Interviewer: A helical surface that mixes greasy side chains with charged ones poses a chemical problem: how do you cover the first kind without stranding the second away from water? Here that surface belongs to a DUF4176 domain-containing protein from Collinsella, and the binder is a nanobody.

The target sequence is: MIAKEDWLPVGSVVMVEGALRPLMVAGVMALDGKTNRYWDYVGVPYPEGRAGSDEGYFFDKGMVERLCQLGYLDDRGYAFQVFLEANTPAFERMRGEGRDADEGE

The starting nanobody is: EVQLQESGGGLVQAGGSLRLSCAASGSLSASDLVGWYRQAPGKQREVVAVITEFFPPGYVDSVKGRFTISRDNAKNTVYLQMNSLKPEDTAVYYCNVWSLSRAGDDEWGKGTLVTVSS

In silico complex, binder last:
Amino acid sequence: MIAKEDWLPVGSVVMVEGALRPLMVAGVMALDGKTNRYWDYVGVPYPEGRAGSDEGYFFDKGMVERLCQLGYLDDRGYAFQVFLEANTPAFERMRGEGRDADEGE
Amino acid sequence: EVQLQESGGGLVQAGGSLRLSCAASGSLSASDLVGWYRQAPGKQREVVAVITEFFPPGYVDSVKGRFTISRDNAKNTVYLQMNSLKPEDTAVYYCNVWSLSRAGDDEWGKGTLVTVSS
């Protein structure tokens, strides 16, 4: 249904490398303000959800080991998927620049 | 609530072109995602193209290179330029907006019919 390289919709539940519990995708193209790094996703623990106001677990597509449940997709969800696909090159440039800036400073 | 009205449909031969218009009754904000969708007889509605004010527009694979979505903020209008039309593009075309600044619902307009004859 969704290939590993496609963007998962918010609400998807996945197993991520090293995790003892599933994560629910809560955001995409996510900025970790603490490190100024961009990640493909930010998630919260399943089933309890956000345990604290600043708790989020950042991960990339390549770290996903298993899709437990695909998130809800309606017409708006599919439209957002098309938007994300179109904006992936810009996102990759931005996070490469951020990583280069952190390392080259 | 912003109301959207589609126009510009018609009968066209394969290989031809049409330009659809999606006129908004109020101002579209920078965060609004406007989409064109289509529904062929007996099929589910599918997204075709999406646009925001500042980010690159998006297209489904079946229309890439043939369709162009654009936005004229001065006229509060979003367009879909459809070139190299094929019979499989025949559908009722709808526009809709997804707005983070307002509680939205799934209200669809009447759409505009595009018929592509072989």

Designer: Every structure and binding outcome here is a computed prediction, with nothing measured. Numbering runs sequentially along each chain, without an antibody scheme. On the target, A79, F80, V82 and F83 form a nonpolar patch, with D75 and R76 at one end and E85 and N87 at the other. The nanobody meets it with its framework and its three binding loops, the CDRs. Each variant is compared with the parent sequence, meaning the best design so far.

Interviewer: Does F55→V in the nanobody sacrifice binding strength?

Designer: Yes, a great deal of predicted strength is sacrificed. F55, in CDR2, rests against the target's F83, and with valine the complex cannot be placed reliably. Valine is nonpolar too, but probably lacks the reach and broad face of the ring.

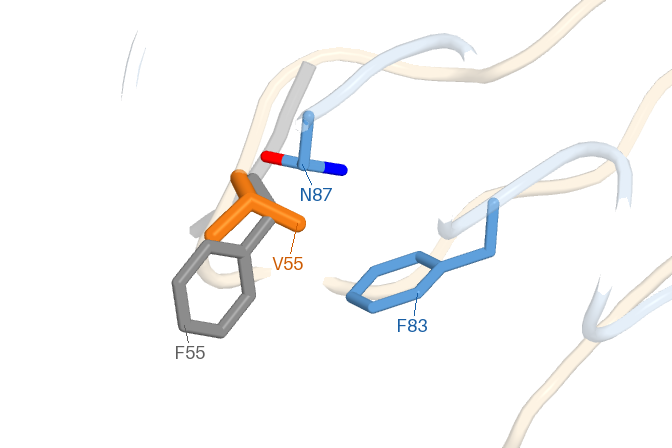
F55→V near the target's F83 and N87, with the old side chain in gray, the new one in orange and target residues in blue. The close-ups each come from a single predicted structure, whose polar contacts are dashed; some don't hold up in repeat predictions, and the text doesn't count them.

Interviewer: I wonder if you could help me understand the effect of W98→Y on how well the binder recognises the target.

Designer: Predicted recognition looks essentially the same. W98, in CDR3, lies against the target's R76 and F80. Tyrosine keeps R76 and lets go of F80, while the binder's L33 picks up the target's A79. The full tryptophan ring seems dispensable, but the parent sequence stays.

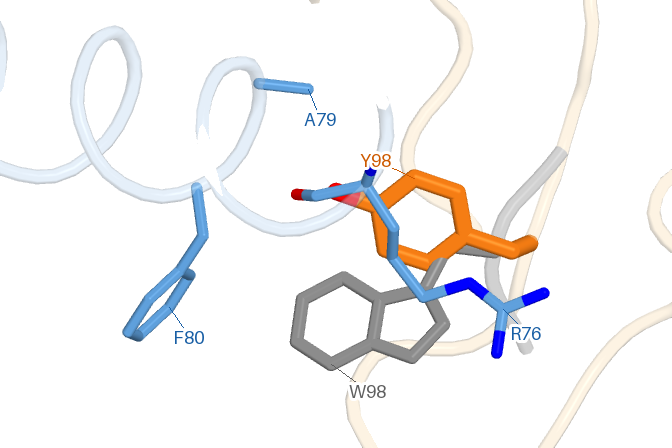
W98→Y with the target's R76, A79 and F80.

Interviewer: Does L33→V cost us anything in binding to the target?

Designer: Yes, predicted binding is lost. L33, in CDR1, touches the target's F83, and the valine variant has no dependable binding arrangement. A side chain one carbon shorter may fall short of the patch.

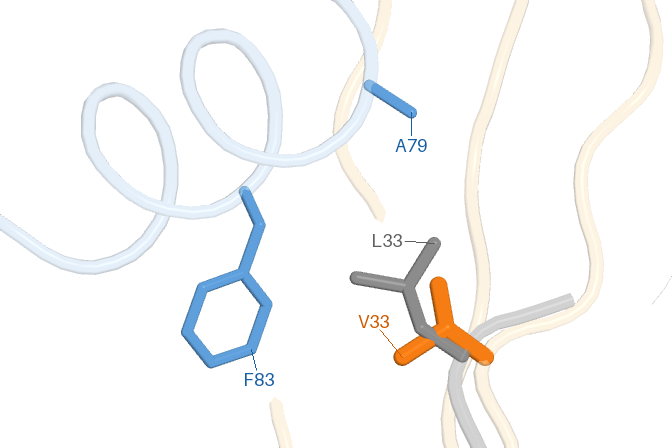
L33→V with the target's A79 and F83.

Interviewer: If the F55→Y variant were made, would it lose grip on the target?

Designer: No, its grip is expected to stay about the same. Tyrosine preserves the contact with the target's F83, although the salt bridge between the binder's D106 and the target's R76 drops out. Set beside valine, this suggests that the ring matters and a hydroxyl is tolerated. The parent sequence keeps F55.

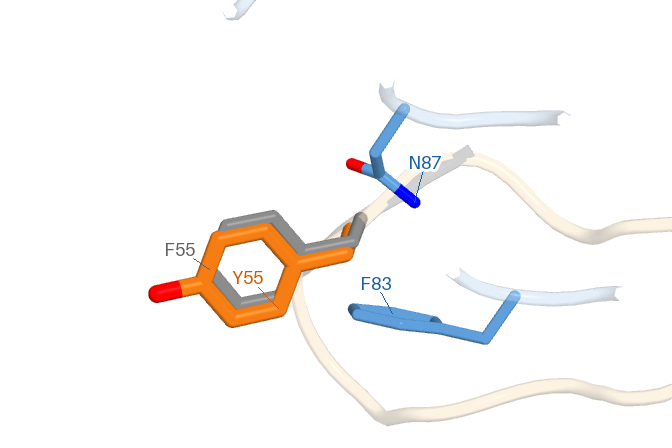
F55→Y with the target's F83 and N87.

Interviewer: Identify the impact of T52→Y together with F55→L on the binding strength of this binder.

Designer: Predicted strength decreases sharply. Both CDR2 residues lean on the target's F83 in the parent sequence, and the variant finds no convincing fit. Added bulk at 52 or the missing ring at 55 could be responsible; the pair cannot tell us which.

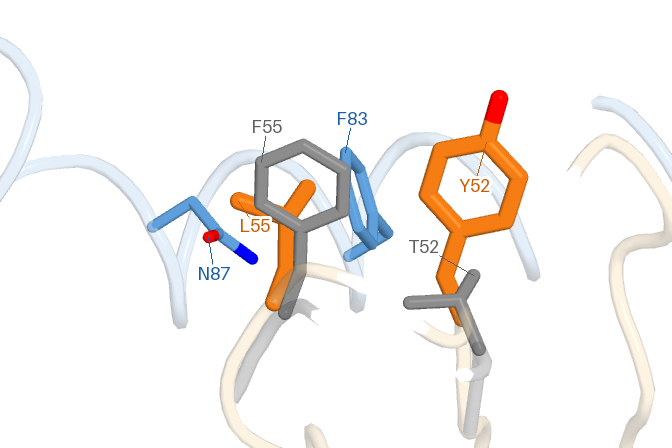
T52→Y and F55→L, laid onto the parent's pose, with the target's F83 and N87.

Interviewer: Does G58→Y sacrifice binding strength?

Designer: Yes, and the predicted sacrifice is large. G58, in CDR2, only grazes the target's V82 and A86, and with tyrosine the docking becomes uncertain. There may be no room for a ring, or the loop may need a backbone shape that glycine adopts easily.

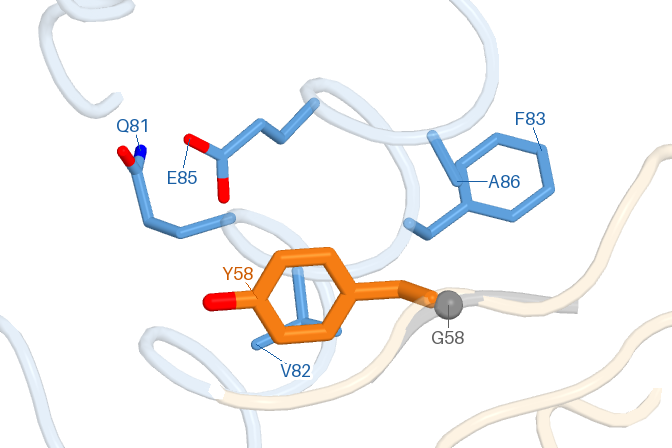
G58→Y, laid onto the parent's pose, with the target's V82, A86 and neighbouring residues.

Interviewer: Could you help me understand how Y59→M affects recognition of the target?

Designer: Recognition suffers badly in the prediction, and no trustworthy bound position emerges. Y59, in CDR2, merely brushes the target's V82, which hardly explains so large a loss. Its ring may help support the loop.

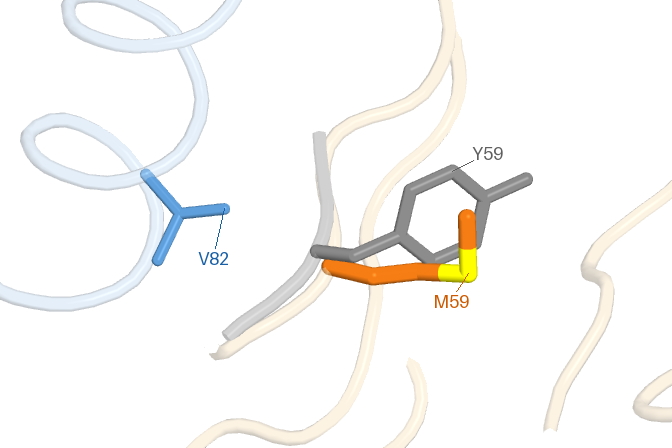
Y59→M with the target's V82.

Interviewer: Does W98→F cost us anything in binding?

Designer: No, it gains predicted binding and becomes the parent sequence. Phenylalanine stays against the target's R76 and gives up F80, while the binder's L33 reaches A79. The binder's K64 also forms a salt bridge with the target's E85, though this comes with the binder's D61 near that same negative charge. Tyrosine made the same local contacts without a gain, so a smaller ring with no polar group may suit this spot best.

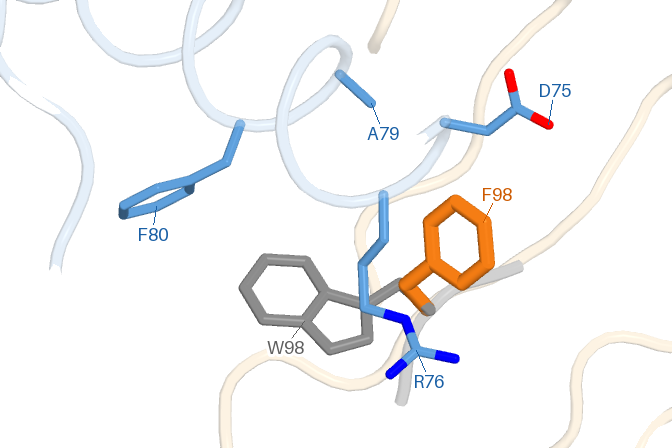
W98→F with the target's D75, R76, A79 and F80.

Interviewer: If the variant with P56→A and A103→V were made, would it lose grip?

Designer: No, its modelled grip would tighten, and both substitutions are carried forward. In CDR2, alanine keeps proline's backbone hydrogen bond to the target's N87 but loses its packing there. Position 103, in CDR3, has no lasting target contact before or after, and the K64 bridge to the target's E85 disappears. These contacts don't explain the gain, and neither substitution can be credited alone.

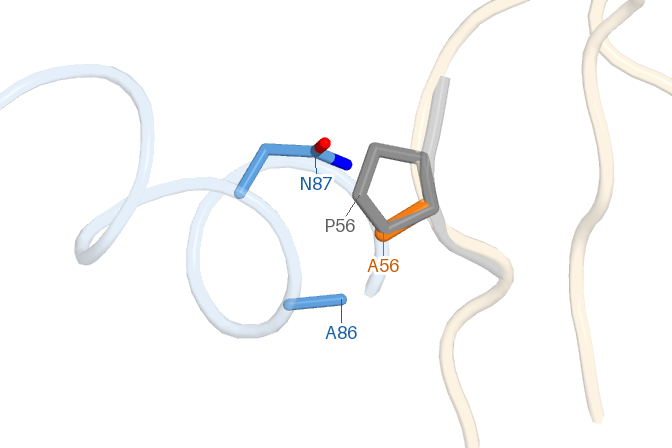
P56→A with the target's A86 and N87.

Interviewer: Identify the impact of A56→I with P57→I on binding strength.

Designer: Computed strength decreases steeply, leaving the binder's placement unresolved. In the parent sequence, A56 hydrogen-bonds through its backbone to the target's N87, and P57 skims A86. Two bulky, branched residues could crowd the helix or reshape CDR2, which also loses a stiffening proline. Their effects can't be separated.

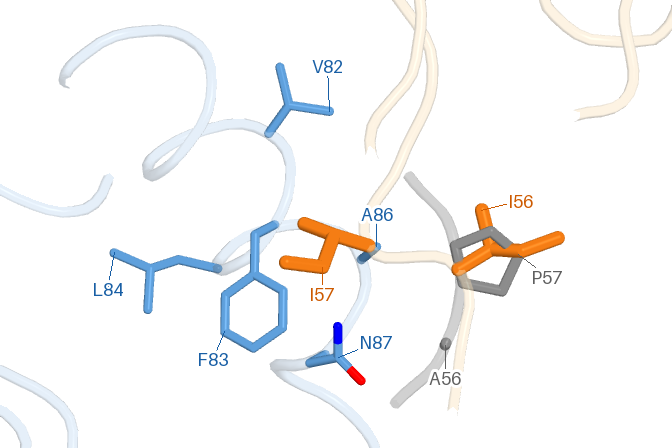
A56→I and P57→I, laid onto the parent's pose, with the target's A86, N87 and neighbouring residues.

Interviewer: Does G58→Y combined with Y59→D sacrifice binding strength?

Designer: Yes, predicted strength falls heavily, again without a reliable complex. The original residues sit lightly against the target's V82, and G58 against A86 too. Aspartate brings a charge near a nonpolar surface, but G58→Y alone was already very damaging, so we learn only that aspartate doesn't rescue it.

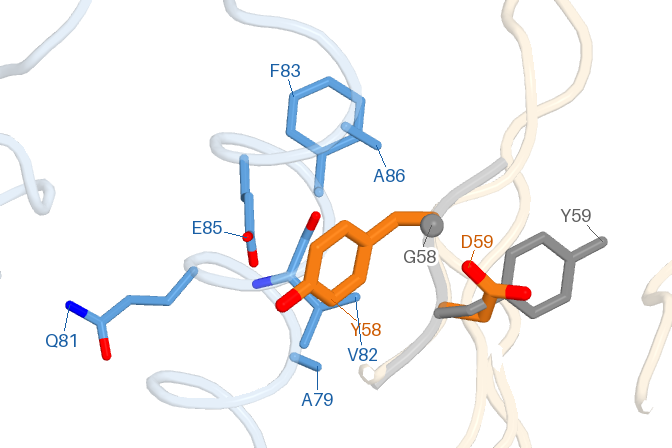
G58→Y and Y59→D, laid onto the parent's pose, with the target's V82, A86 and neighbouring residues.

Interviewer: I wonder what L33→M does to the binder's recognition of the target.

Designer: Recognition looks essentially unchanged in the model. Methionine covers the target's A79 and F83 as leucine now does, and the K64 bridge to the target's E85 returns. It is nonpolar and long, which may supply the reach valine lacked. With no clear gain, leucine stays.

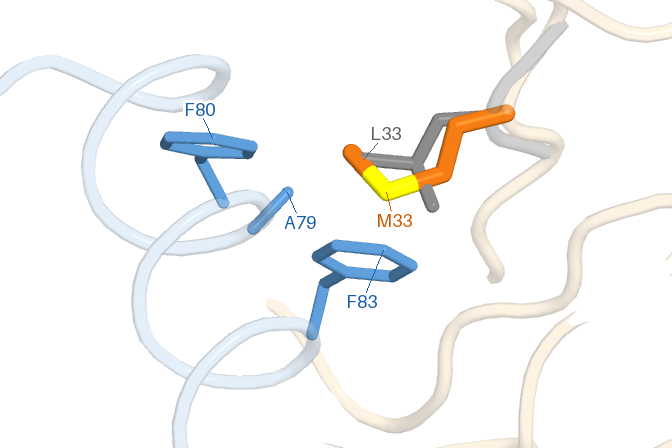
L33→M with the target's A79, F80 and F83.

Interviewer: Does T52→F cost us anything in binding to the target?

Designer: Yes, it loses predicted binding. Phenylalanine still touches the target's F83, as threonine does. The binder's K64 gains its bridge to E85, while its D106 loses the one to R76. F55→Y shed that same bridge without harm, so I suspect the ring is too bulky here and shifts the fit.

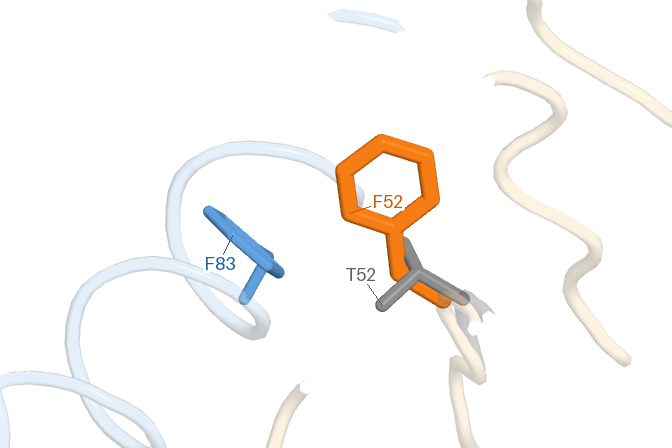
T52→F with the target's F83.

Interviewer: If the L33→S variant were made, would it lose grip on the target?

Designer: Yes, its grip is predicted to loosen greatly. Leucine's contacts with the target's A79 and F83 vanish, and serine makes no stable ones. The binder's F98 now touches A79 and F80, which doesn't make up for it. A short, polar side chain probably leaves the patch poorly covered.

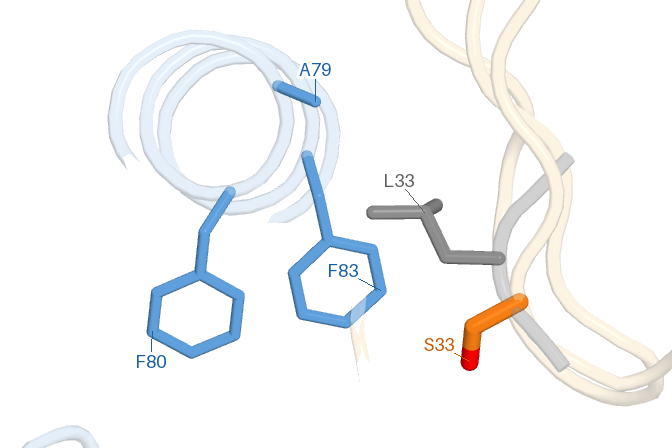
L33→S with the target's A79, F80 and F83.

Interviewer: Identify the impact of T52→V on binding strength.

Designer: Predicted strength increases, and this variant becomes the parent sequence. Valine has nearly threonine's shape, with a methyl in place of the hydroxyl, and keeps the contact with the target's F83. The likely benefit is a fully nonpolar surface against that ring without extra bulk. The K64 bridge to the target's E85 reappears, but it also did so in variants that gained nothing.

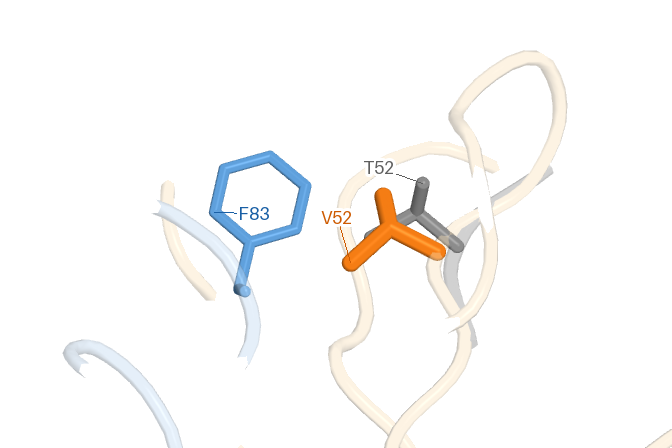
T52→V with the target's F83.

Interviewer: Does V50→L with F55→S sacrifice binding strength?

Designer: Yes, much of the computed strength is sacrificed, and no credible docking remains. In the parent sequence, V50 of CDR2 sits over the target's A79, V82 and F83, while F55 meets F83 and now N87. Losing that ring fits the earlier valine result at 55, but leucine could also crowd position 50. Neither is isolated here.

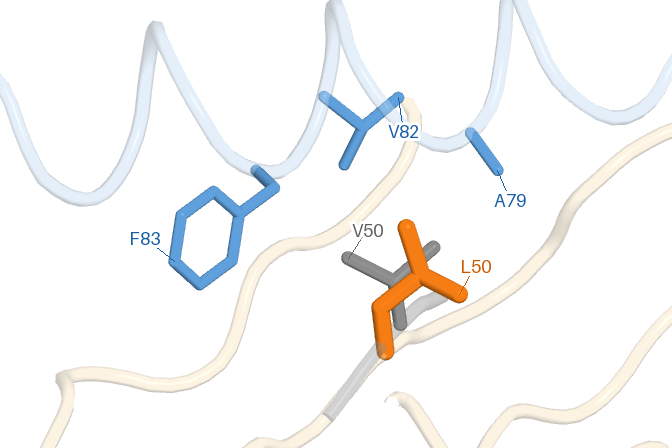
V50→L with the target's A79, V82 and F83.

Interviewer: Help me understand the effect of V52→D on recognition.

Designer: Predicted recognition suffers severely. Aspartate remains against the target's F83, but the binder's F55 loses N87, and its L100, which had been touching the target's F80, loses that contact. Pressing a carboxylate against a nonpolar ring probably costs it water without offering a charged partner, so staying in contact is not enough.

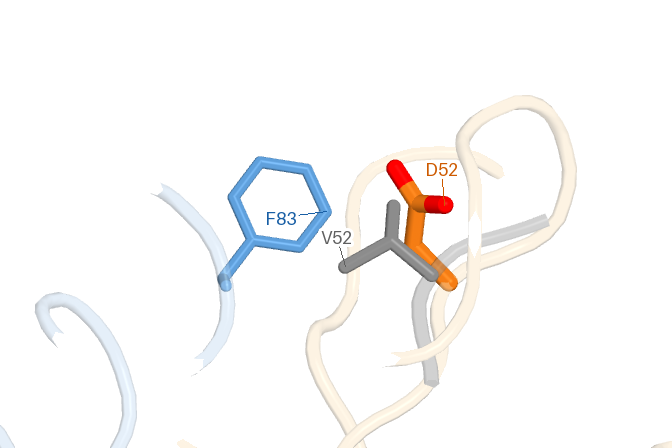
V52→D with the target's F83.

Interviewer: Does S99→N with S101→R cost us anything in binding?

Designer: No cost is predicted; binding holds about level. Neither CDR3 position keeps a regular contact with the target before or after, which may be why larger polar side chains are tolerated. The parent sequence is unchanged.

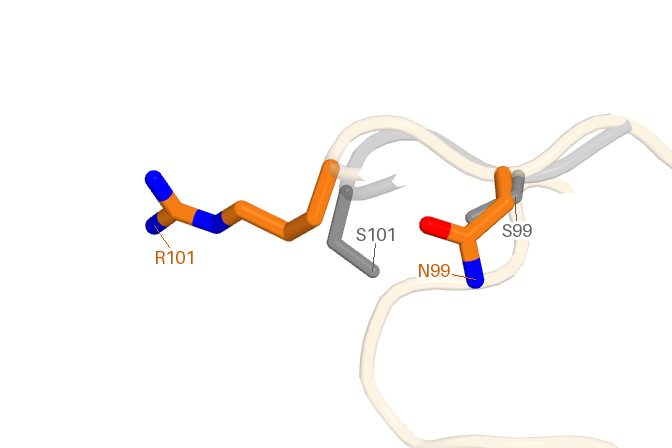
S99→N and S101→R, with no target residue close enough to be drawn.

Interviewer: Which design comes out best overall?

Designer: The one carrying T52→V, P56→A, W98→F and A103→V. Its predicted binding is far better than that of the starting nanobody, and its interface is modelled with confidence.

Its sequence is: EVQLQESGGGLVQAGGSLRLSCAASGSLSASDLVGWYRQAPGKQREVVAVIVEFFAPGYVDSVKGRFTISRDNAKNTVYLQMNSLKPEDTAVYYCNVFSLSRVGDDEWGKGTLVTVSS

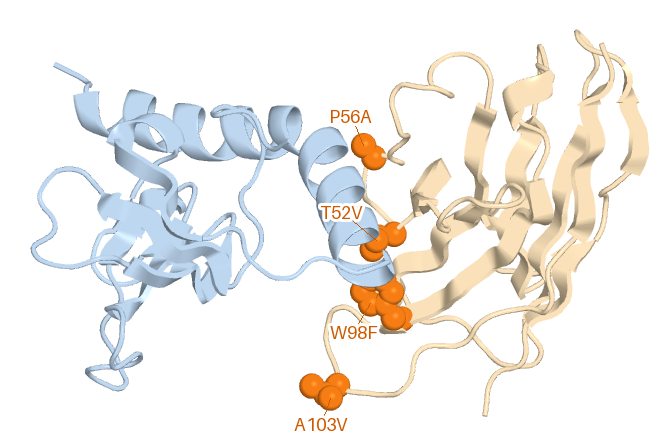
The whole final complex, with the target in pale blue, the binder in pale orange and side chains that differ from the start as orange spheres.

Interviewer: So what does this target want from a binder?

Designer: The predictions favor close, nonpolar cover of the target's A79, F80, V82 and F83, with each side chain sized to its place. On the binder, that means a long nonpolar residue at 33, leucine or methionine; a compact one, valine, at 52; and an aromatic ring at 55. At 98, phenylalanine is preferred against the target's R76. The binder's Y37, V47, V50, L100 and W108 complete the modelled packing, though none was varied alone.

Around that core, the binder's R45 pairs with the target's D75, its D106 with R76, and its A56 backbone with N87. The bridge from K64 to the target's E85 comes and goes without tracking the outcome.

The predictions argue against shortening the binder's 33, putting a ring or a negative charge at 52, or giving up the ring at 55. They also favor keeping A56, P57, G58 and Y59, since light contact with the target does not make a residue safe to replace.